# Shaping a minibinder against a DinB-like protein

The target is a DinB-like domain-containing protein from a Chloroflexota bacterium, and the sequence used may be just one domain of it.

Target sequence: MARIDFVTGAPEKYSGLVDQIEQARSSLRVVVAQETEANMRLHANSEDWSAKRALAHLGVYLRLNSVFIRQIATMSDPERQPIDEEKAIEKSSFMTGSAMDLMESIDKSVDETIELLSGTPDASWGRRGSVEGVSRSLRQQVEGYSSHIQEHTEQIRMALAQN

Starting minibinder, 91 residues: QSLGFEGSPEFREILKALRKEIPKELEETRNKIQIVENEIEEAGEENEELEEELARLREKEEKLMKLLYKFWRTGTLTKADYEEFLRVKAE

A model of the two together, with the target as the first chain:
């Protein structure tokens, strides 16, 4: 018979998912910190995203989804609205500023999300929100958040390898 | 032959479209996966049809991710890769 390990009710069941976010962000930071601004801006060709542009995409995604994660954790059945990503990047300093400034913006979004999730009771990880009418739990949204960092870190790494 | 076609202006336009279409198809597939997972959770008993659909969608997701990562790694795709995308999209 399997033993049940919830002895305190503290937010312990999902700490592995929070650790995954921190690990993914740390890996991303290593990649970005090792590169010059010039290399981050290089294109393999005019149609491919630079590493910087991929990082900007990730920056917009994390900002949007850090807000949505907080809404799921604290509100009743929130719905995330679609955004125009190109306009969001244009309104930001993500492309005009340095890659390290962009990484700092990502760090702020991730830090706020980790802080929120570390204080979120285990029972709240089943709370749901919707994206374009498709329901998701907090757990599922956090798994996607972490995966998205990992996937775009690979995109950035591959773009840099082609320089 | 494939090398000639792959260097053509026509194939370059296909590659431009694929840079947008592959991620779009992957996102749509992931949304469908979420819908099916929700339906499985709502079912009161095992549903073989839903489990088969989930397995199909997961395979589609994997194929799309492989194409996307190849595109990211190499900056291009072959004619065979494009034909695979068309097959996967039709699934």

The site spans helices, strands and a loop of the target. From the binder's second helix, Gln34, Ile35 and Asn38 meet a patch around target Arg128, Val134, Arg136 and Gln140, while Arg19 and Arg30 form salt bridges with target Asp48 and Glu151, respectively. The third helix lays Met65, Tyr69, Trp72 and Arg73 along the target's helical surface from Glu151 to Gln162.

All structures and effects on binding described here come from computation rather than measurement. Each variant is made from the working design, the best so far, and compared with it.

## The strand patch and the helical surface

The first variant, N38D, ranks far worse. Binder Asn38 hydrogen-bonds to target Arg128 and the backbone of Ser135, but with aspartate there the binder cannot be placed reliably. An acid might seem a natural partner for arginine, yet it lacks the amide's hydrogen-bond donor, which may matter in this setting.

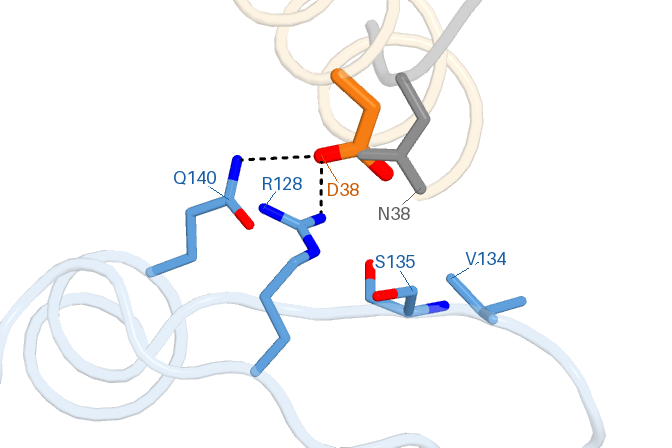
N38D near target Arg128, Ser135 and Gln140, with the old side chain in gray, the new one in orange and target residues in blue. The close-ups each come from a single predicted structure, whose polar contacts are dashed; the text goes by what most predictions agree on, which may be fewer bonds.

With Y69E, predicted binding is reduced. The ring of binder Tyr69 rests on target Met158, whereas glutamate only grazes it, and binder Trp72 shifts from target His152 to Met158. A carboxylate is probably a poor cover for methionine's greasy side chain.

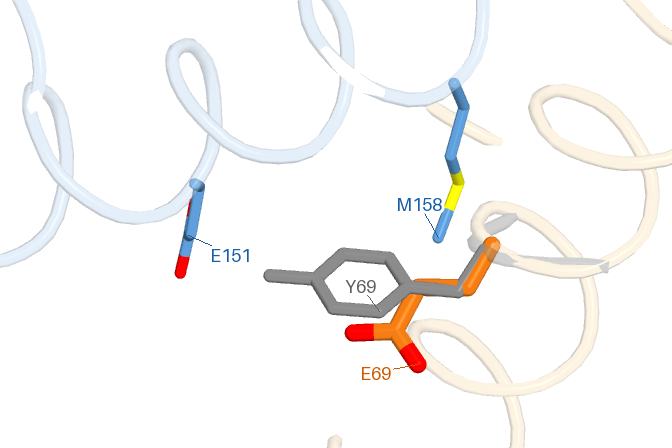
Y69E beside target Glu151 and Met158.

Predicted affinity decreases sharply for K16H/N31E/R73E. Binder Lys16 and Asn31 only brush the target, while Arg73 lies against target Met158 and hydrogen-bonds to Gln162 through its backbone. The variant has no dependable bound structure. Added negative charge may be unwelcome near the site's acids, but no single substitution can be blamed.

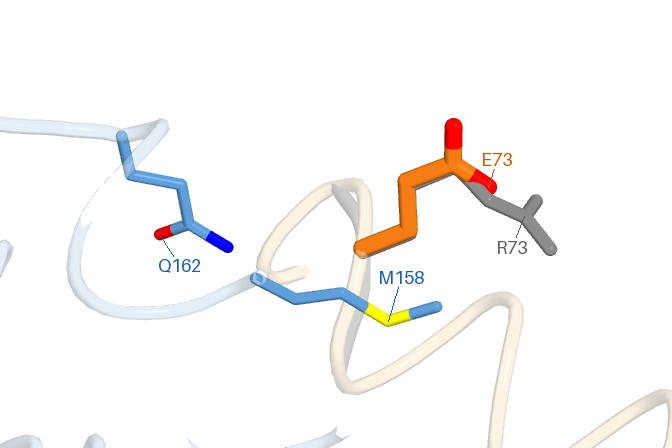
R73E with target Met158 and Gln162.

## The margins of the interface

E39K ranks better and becomes the working design. Neither glutamate nor lysine at binder position 39 keeps a lasting contact with the target. Elsewhere, binder Arg19 leaves target Glu47 and Asp48 for Trp49, which binder Phe71 and Trp72 also reach as Trp72 releases target His152. The charge reversal may act at a distance, but local contacts do not explain the gain.

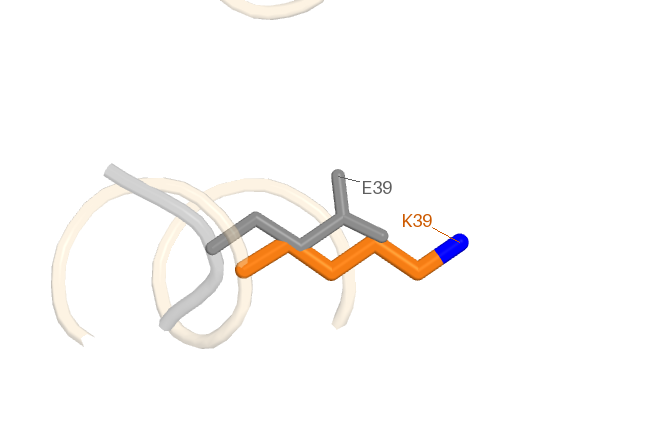
E39K, with no target residue near enough to draw.

T74N leaves predicted binding essentially unchanged and is not kept. Either side chain just skims target Gln162. Binder Arg19 returns to target Glu47 and Asp48, and the Trp49 contacts disappear, suggesting that the two arrangements are worth about the same.

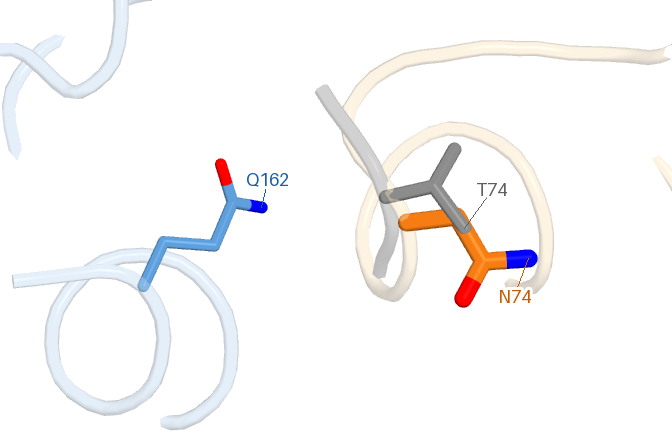
T74N next to target Gln162.

## The second helix and the target's loop

R30W/Q34L/E41R ranks far worse. The first two substitutions remove the groups behind binder Arg30's salt bridge to target Glu151 and binder Gln34's hydrogen bond to target Gln140. The third puts a positive charge near target Arg128. Any of these could be why no convincing complex emerges.

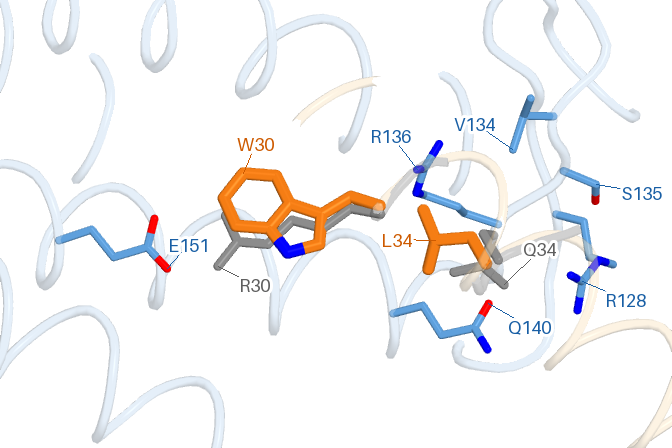
Q34L and R30W laid onto the earlier design's pose, near target Val134, Arg136, Gln140 and Glu151.

For R19Y/E41I/G75H, predicted binding is greatly reduced. In the working design, binder Arg19 leans on target Trp49, binder Glu41 sits at the edge of target Arg128, and the backbone of binder Gly75 hydrogen-bonds to target Asn45. Replacing a loop glycine can strain a backbone, but the variant's placement is too uncertain to show a cause.

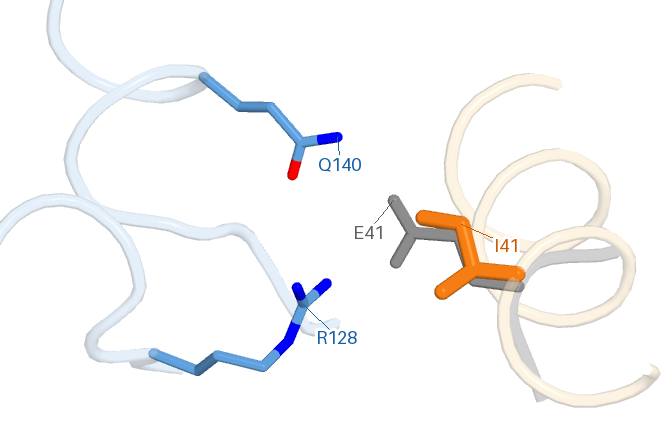
E41I laid onto the earlier design's pose, with target Arg128 and Gln140.

R19M/K20F/F71T ranks worse. Binder Met19 and Thr71 still reach target Trp49, and Met19 adds Asp48, while position 20 loses a faint contact with target Glu86. The packing offers no clear explanation, though losing two positive charges near target acids may contribute.

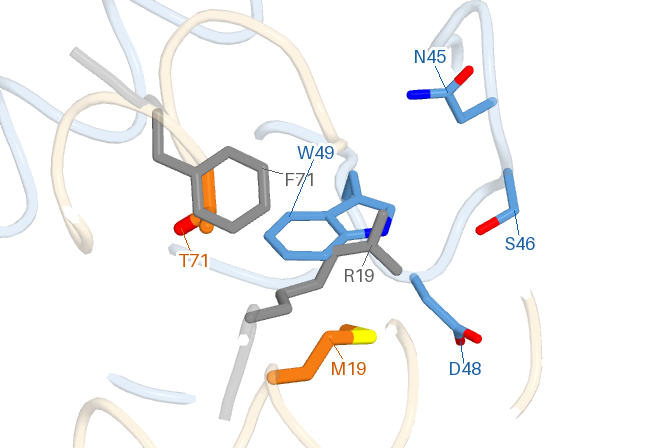
R19M and F71T around target Asp48 and Trp49.

## The third helix

Predicted affinity falls steeply with R30A/W72H/R73V. Alanine cannot make binder Arg30's salt bridge to target Glu151, and histidine offers less surface than binder Trp72, which spans target Trp49, Gln155 and Met158. Both are plausible costs, although there is no trustworthy complex to inspect.

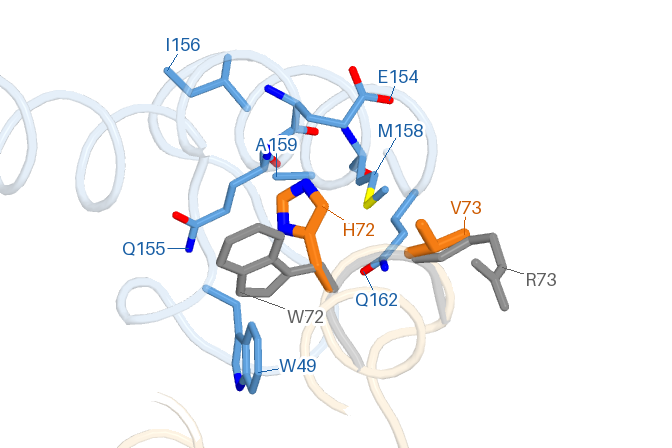
W72H and R73V laid onto the earlier design's pose, among target Trp49, Gln155, Met158 and Gln162.

M65K/Y69I/R73Y also ranks far worse. Binder Met65 only grazes target Glu151 at this stage, and binder Arg73 bonds to target Gln162 through its backbone. That leaves the loss of the Tyr69 ring from target Met158 as a natural suspect, but the binder finds no settled position and the effects cannot be separated.

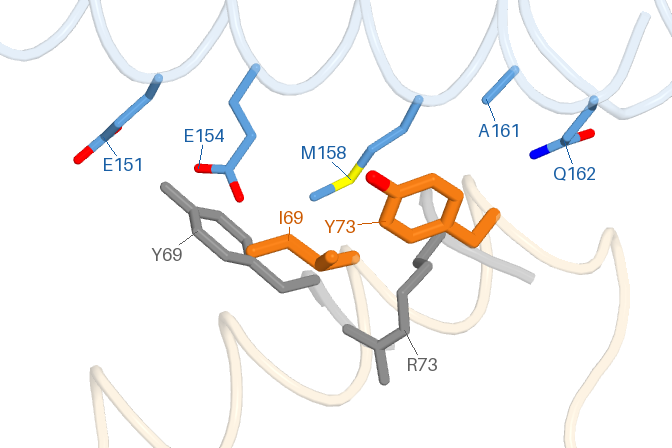
R73Y and Y69I facing target Glu154, Met158 and Gln162.

## Around target Gln140 and Met158

With E28A/Q34Y/N38D, predicted binding is improved, and all three substitutions join E39K in the working design. Binder position 28 stays clear of the target. Binder Tyr34 gives up glutamine's contact with target Val134, lies against Arg136 and Gln140, and hydrogen-bonds to Gln140 through its backbone. Binder Asp38 trades asparagine's hydrogen bonds for a salt bridge with target Arg128 and a hydrogen bond to Gln140.

Other contacts move too. Binder Glu37 pairs with target Arg139, binder Ile35 leaves target Val134, and binder Lys16 and Arg19 engage target Glu47 and Asp48. N38D was very costly alone, so context evidently matters. Tyr34 may help seat the helix where aspartate can use its charge, though Ala28 and Lys39 also differ from that earlier variant.

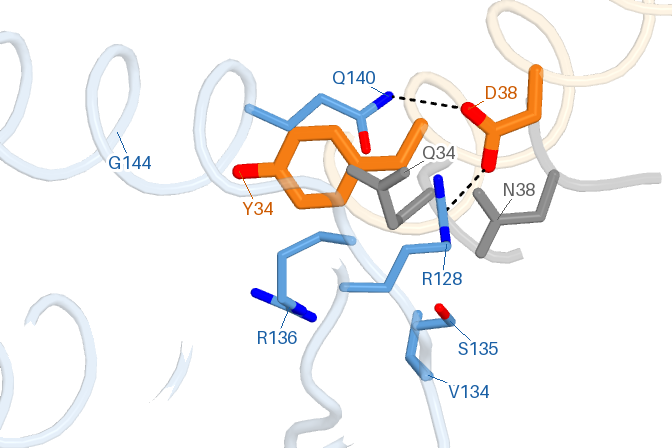
Q34Y and N38D with target Arg128, Arg136 and Gln140.

R73Q ranks about the same, so arginine stays. Glutamine preserves both the packing on target Met158 and the backbone hydrogen bond to Gln162, which suggests that this position does not need a positive charge.

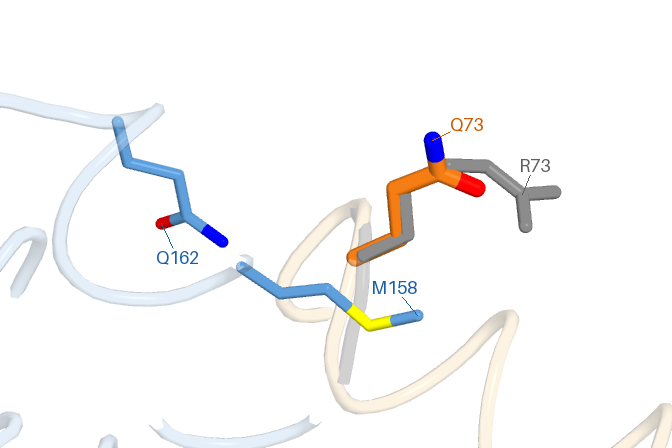
R73Q alongside target Met158 and Gln162.

K16M/Y34Q/Y69M brings a large decrease in predicted affinity. It removes the binder's lysine from target Glu47 and its aromatic rings from target Arg136 and Met158, and no reliable binding mode remains. It also recreates the first variant's pairing of Gln34 with Asp38, hinting that these two binder residues work poorly together.

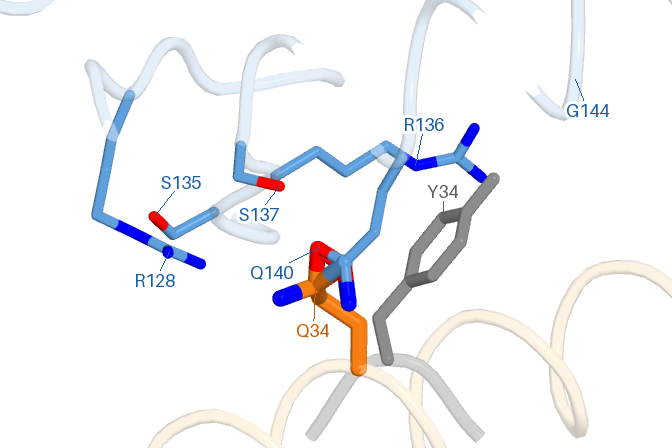
Y34Q near target Arg128, Arg136 and Gln140.

## Around target Glu151

Predicted affinity increases with I35A/M65L/N74-bearing T74N, and this variant becomes the working design. Binder Leu65 packs against target Glu151, which methionine hardly reached, and binder Tyr69 now meets Glu151 too. Position 35 makes no stable contact before or after, and position 74 still skims target Gln162. Closer packing by leucine is a reasonable explanation, especially as T74N was neutral earlier, but M65L is never tested alone. The gain comes despite binder Glu37 approaching the like charge of target Glu143.

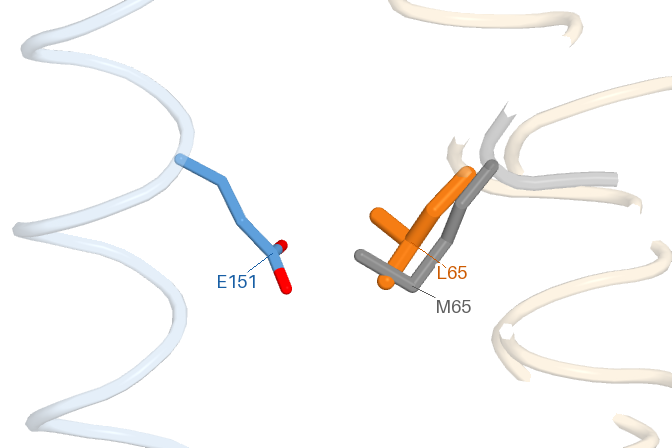
M65L beside target Glu151.

Y34N/Y69K/N74T ranks worse. Binder Asn34 keeps its hold on target Gln140 but loses Arg136. Binder Lys69 forms a salt bridge with target Glu154 while giving up tyrosine's contacts with Glu151 and Met158, and position 74 remains marginal. The new charge pair apparently cannot make up for two broad rings.

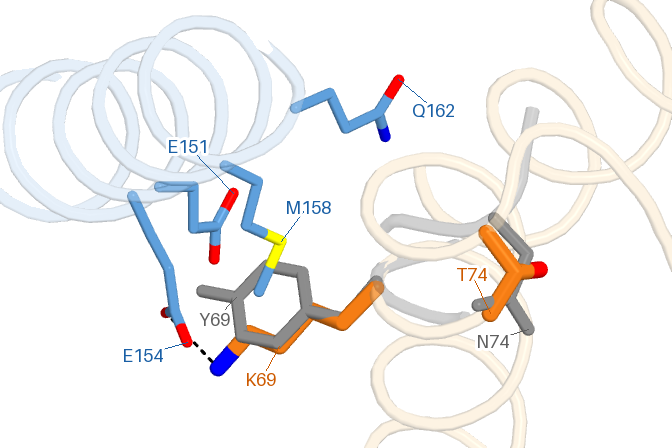
Y69K and N74T with target Glu151, Glu154, Met158 and Gln162.

## The whole interface

The best design overall carries E28A/Q34Y/I35A/N38D/E39K/M65L/T74N. It ranks far better than the start, and its interface is predicted with confidence.

Final sequence: QSLGFEGSPEFREILKALRKEIPKELEATRNKIYAVEDKIEEAGEENEELEEELARLREKEEKLLKLLYKFWRNGTLTKADYEEFLRVKAE

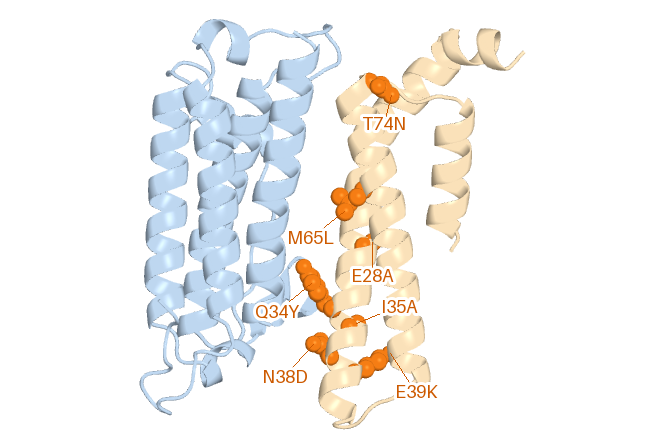
The final complex, with the target in pale blue, the binder in pale orange and side chains that differ from the start as orange spheres.

On the binder's second helix, the predictions favor an aromatic ring flanked by complementary charges. Tyr34 covers target Arg136 and Gln140, while Glu37 and Asp38 pair with target Arg139 and Arg128. Binder Arg19 and Arg30 answer target Asp48 and Glu151, although neither is changed in isolation.

On the third helix, they favor broad packing: leucine at 65 against target Glu151, tyrosine at 69 across Glu151, Glu154 and Met158, and tryptophan at 72 against His152 and Gln155. Binder position 73 accepts arginine or glutamine, and 74 accepts threonine or asparagine.

The predictions argue against a charged side chain at binder position 69 and against combining Asp38 with Gln34. Less directly, since the evidence comes from combined substitutions, they also discourage giving up the rings at 34 and 72 or the arginines at 19 and 30.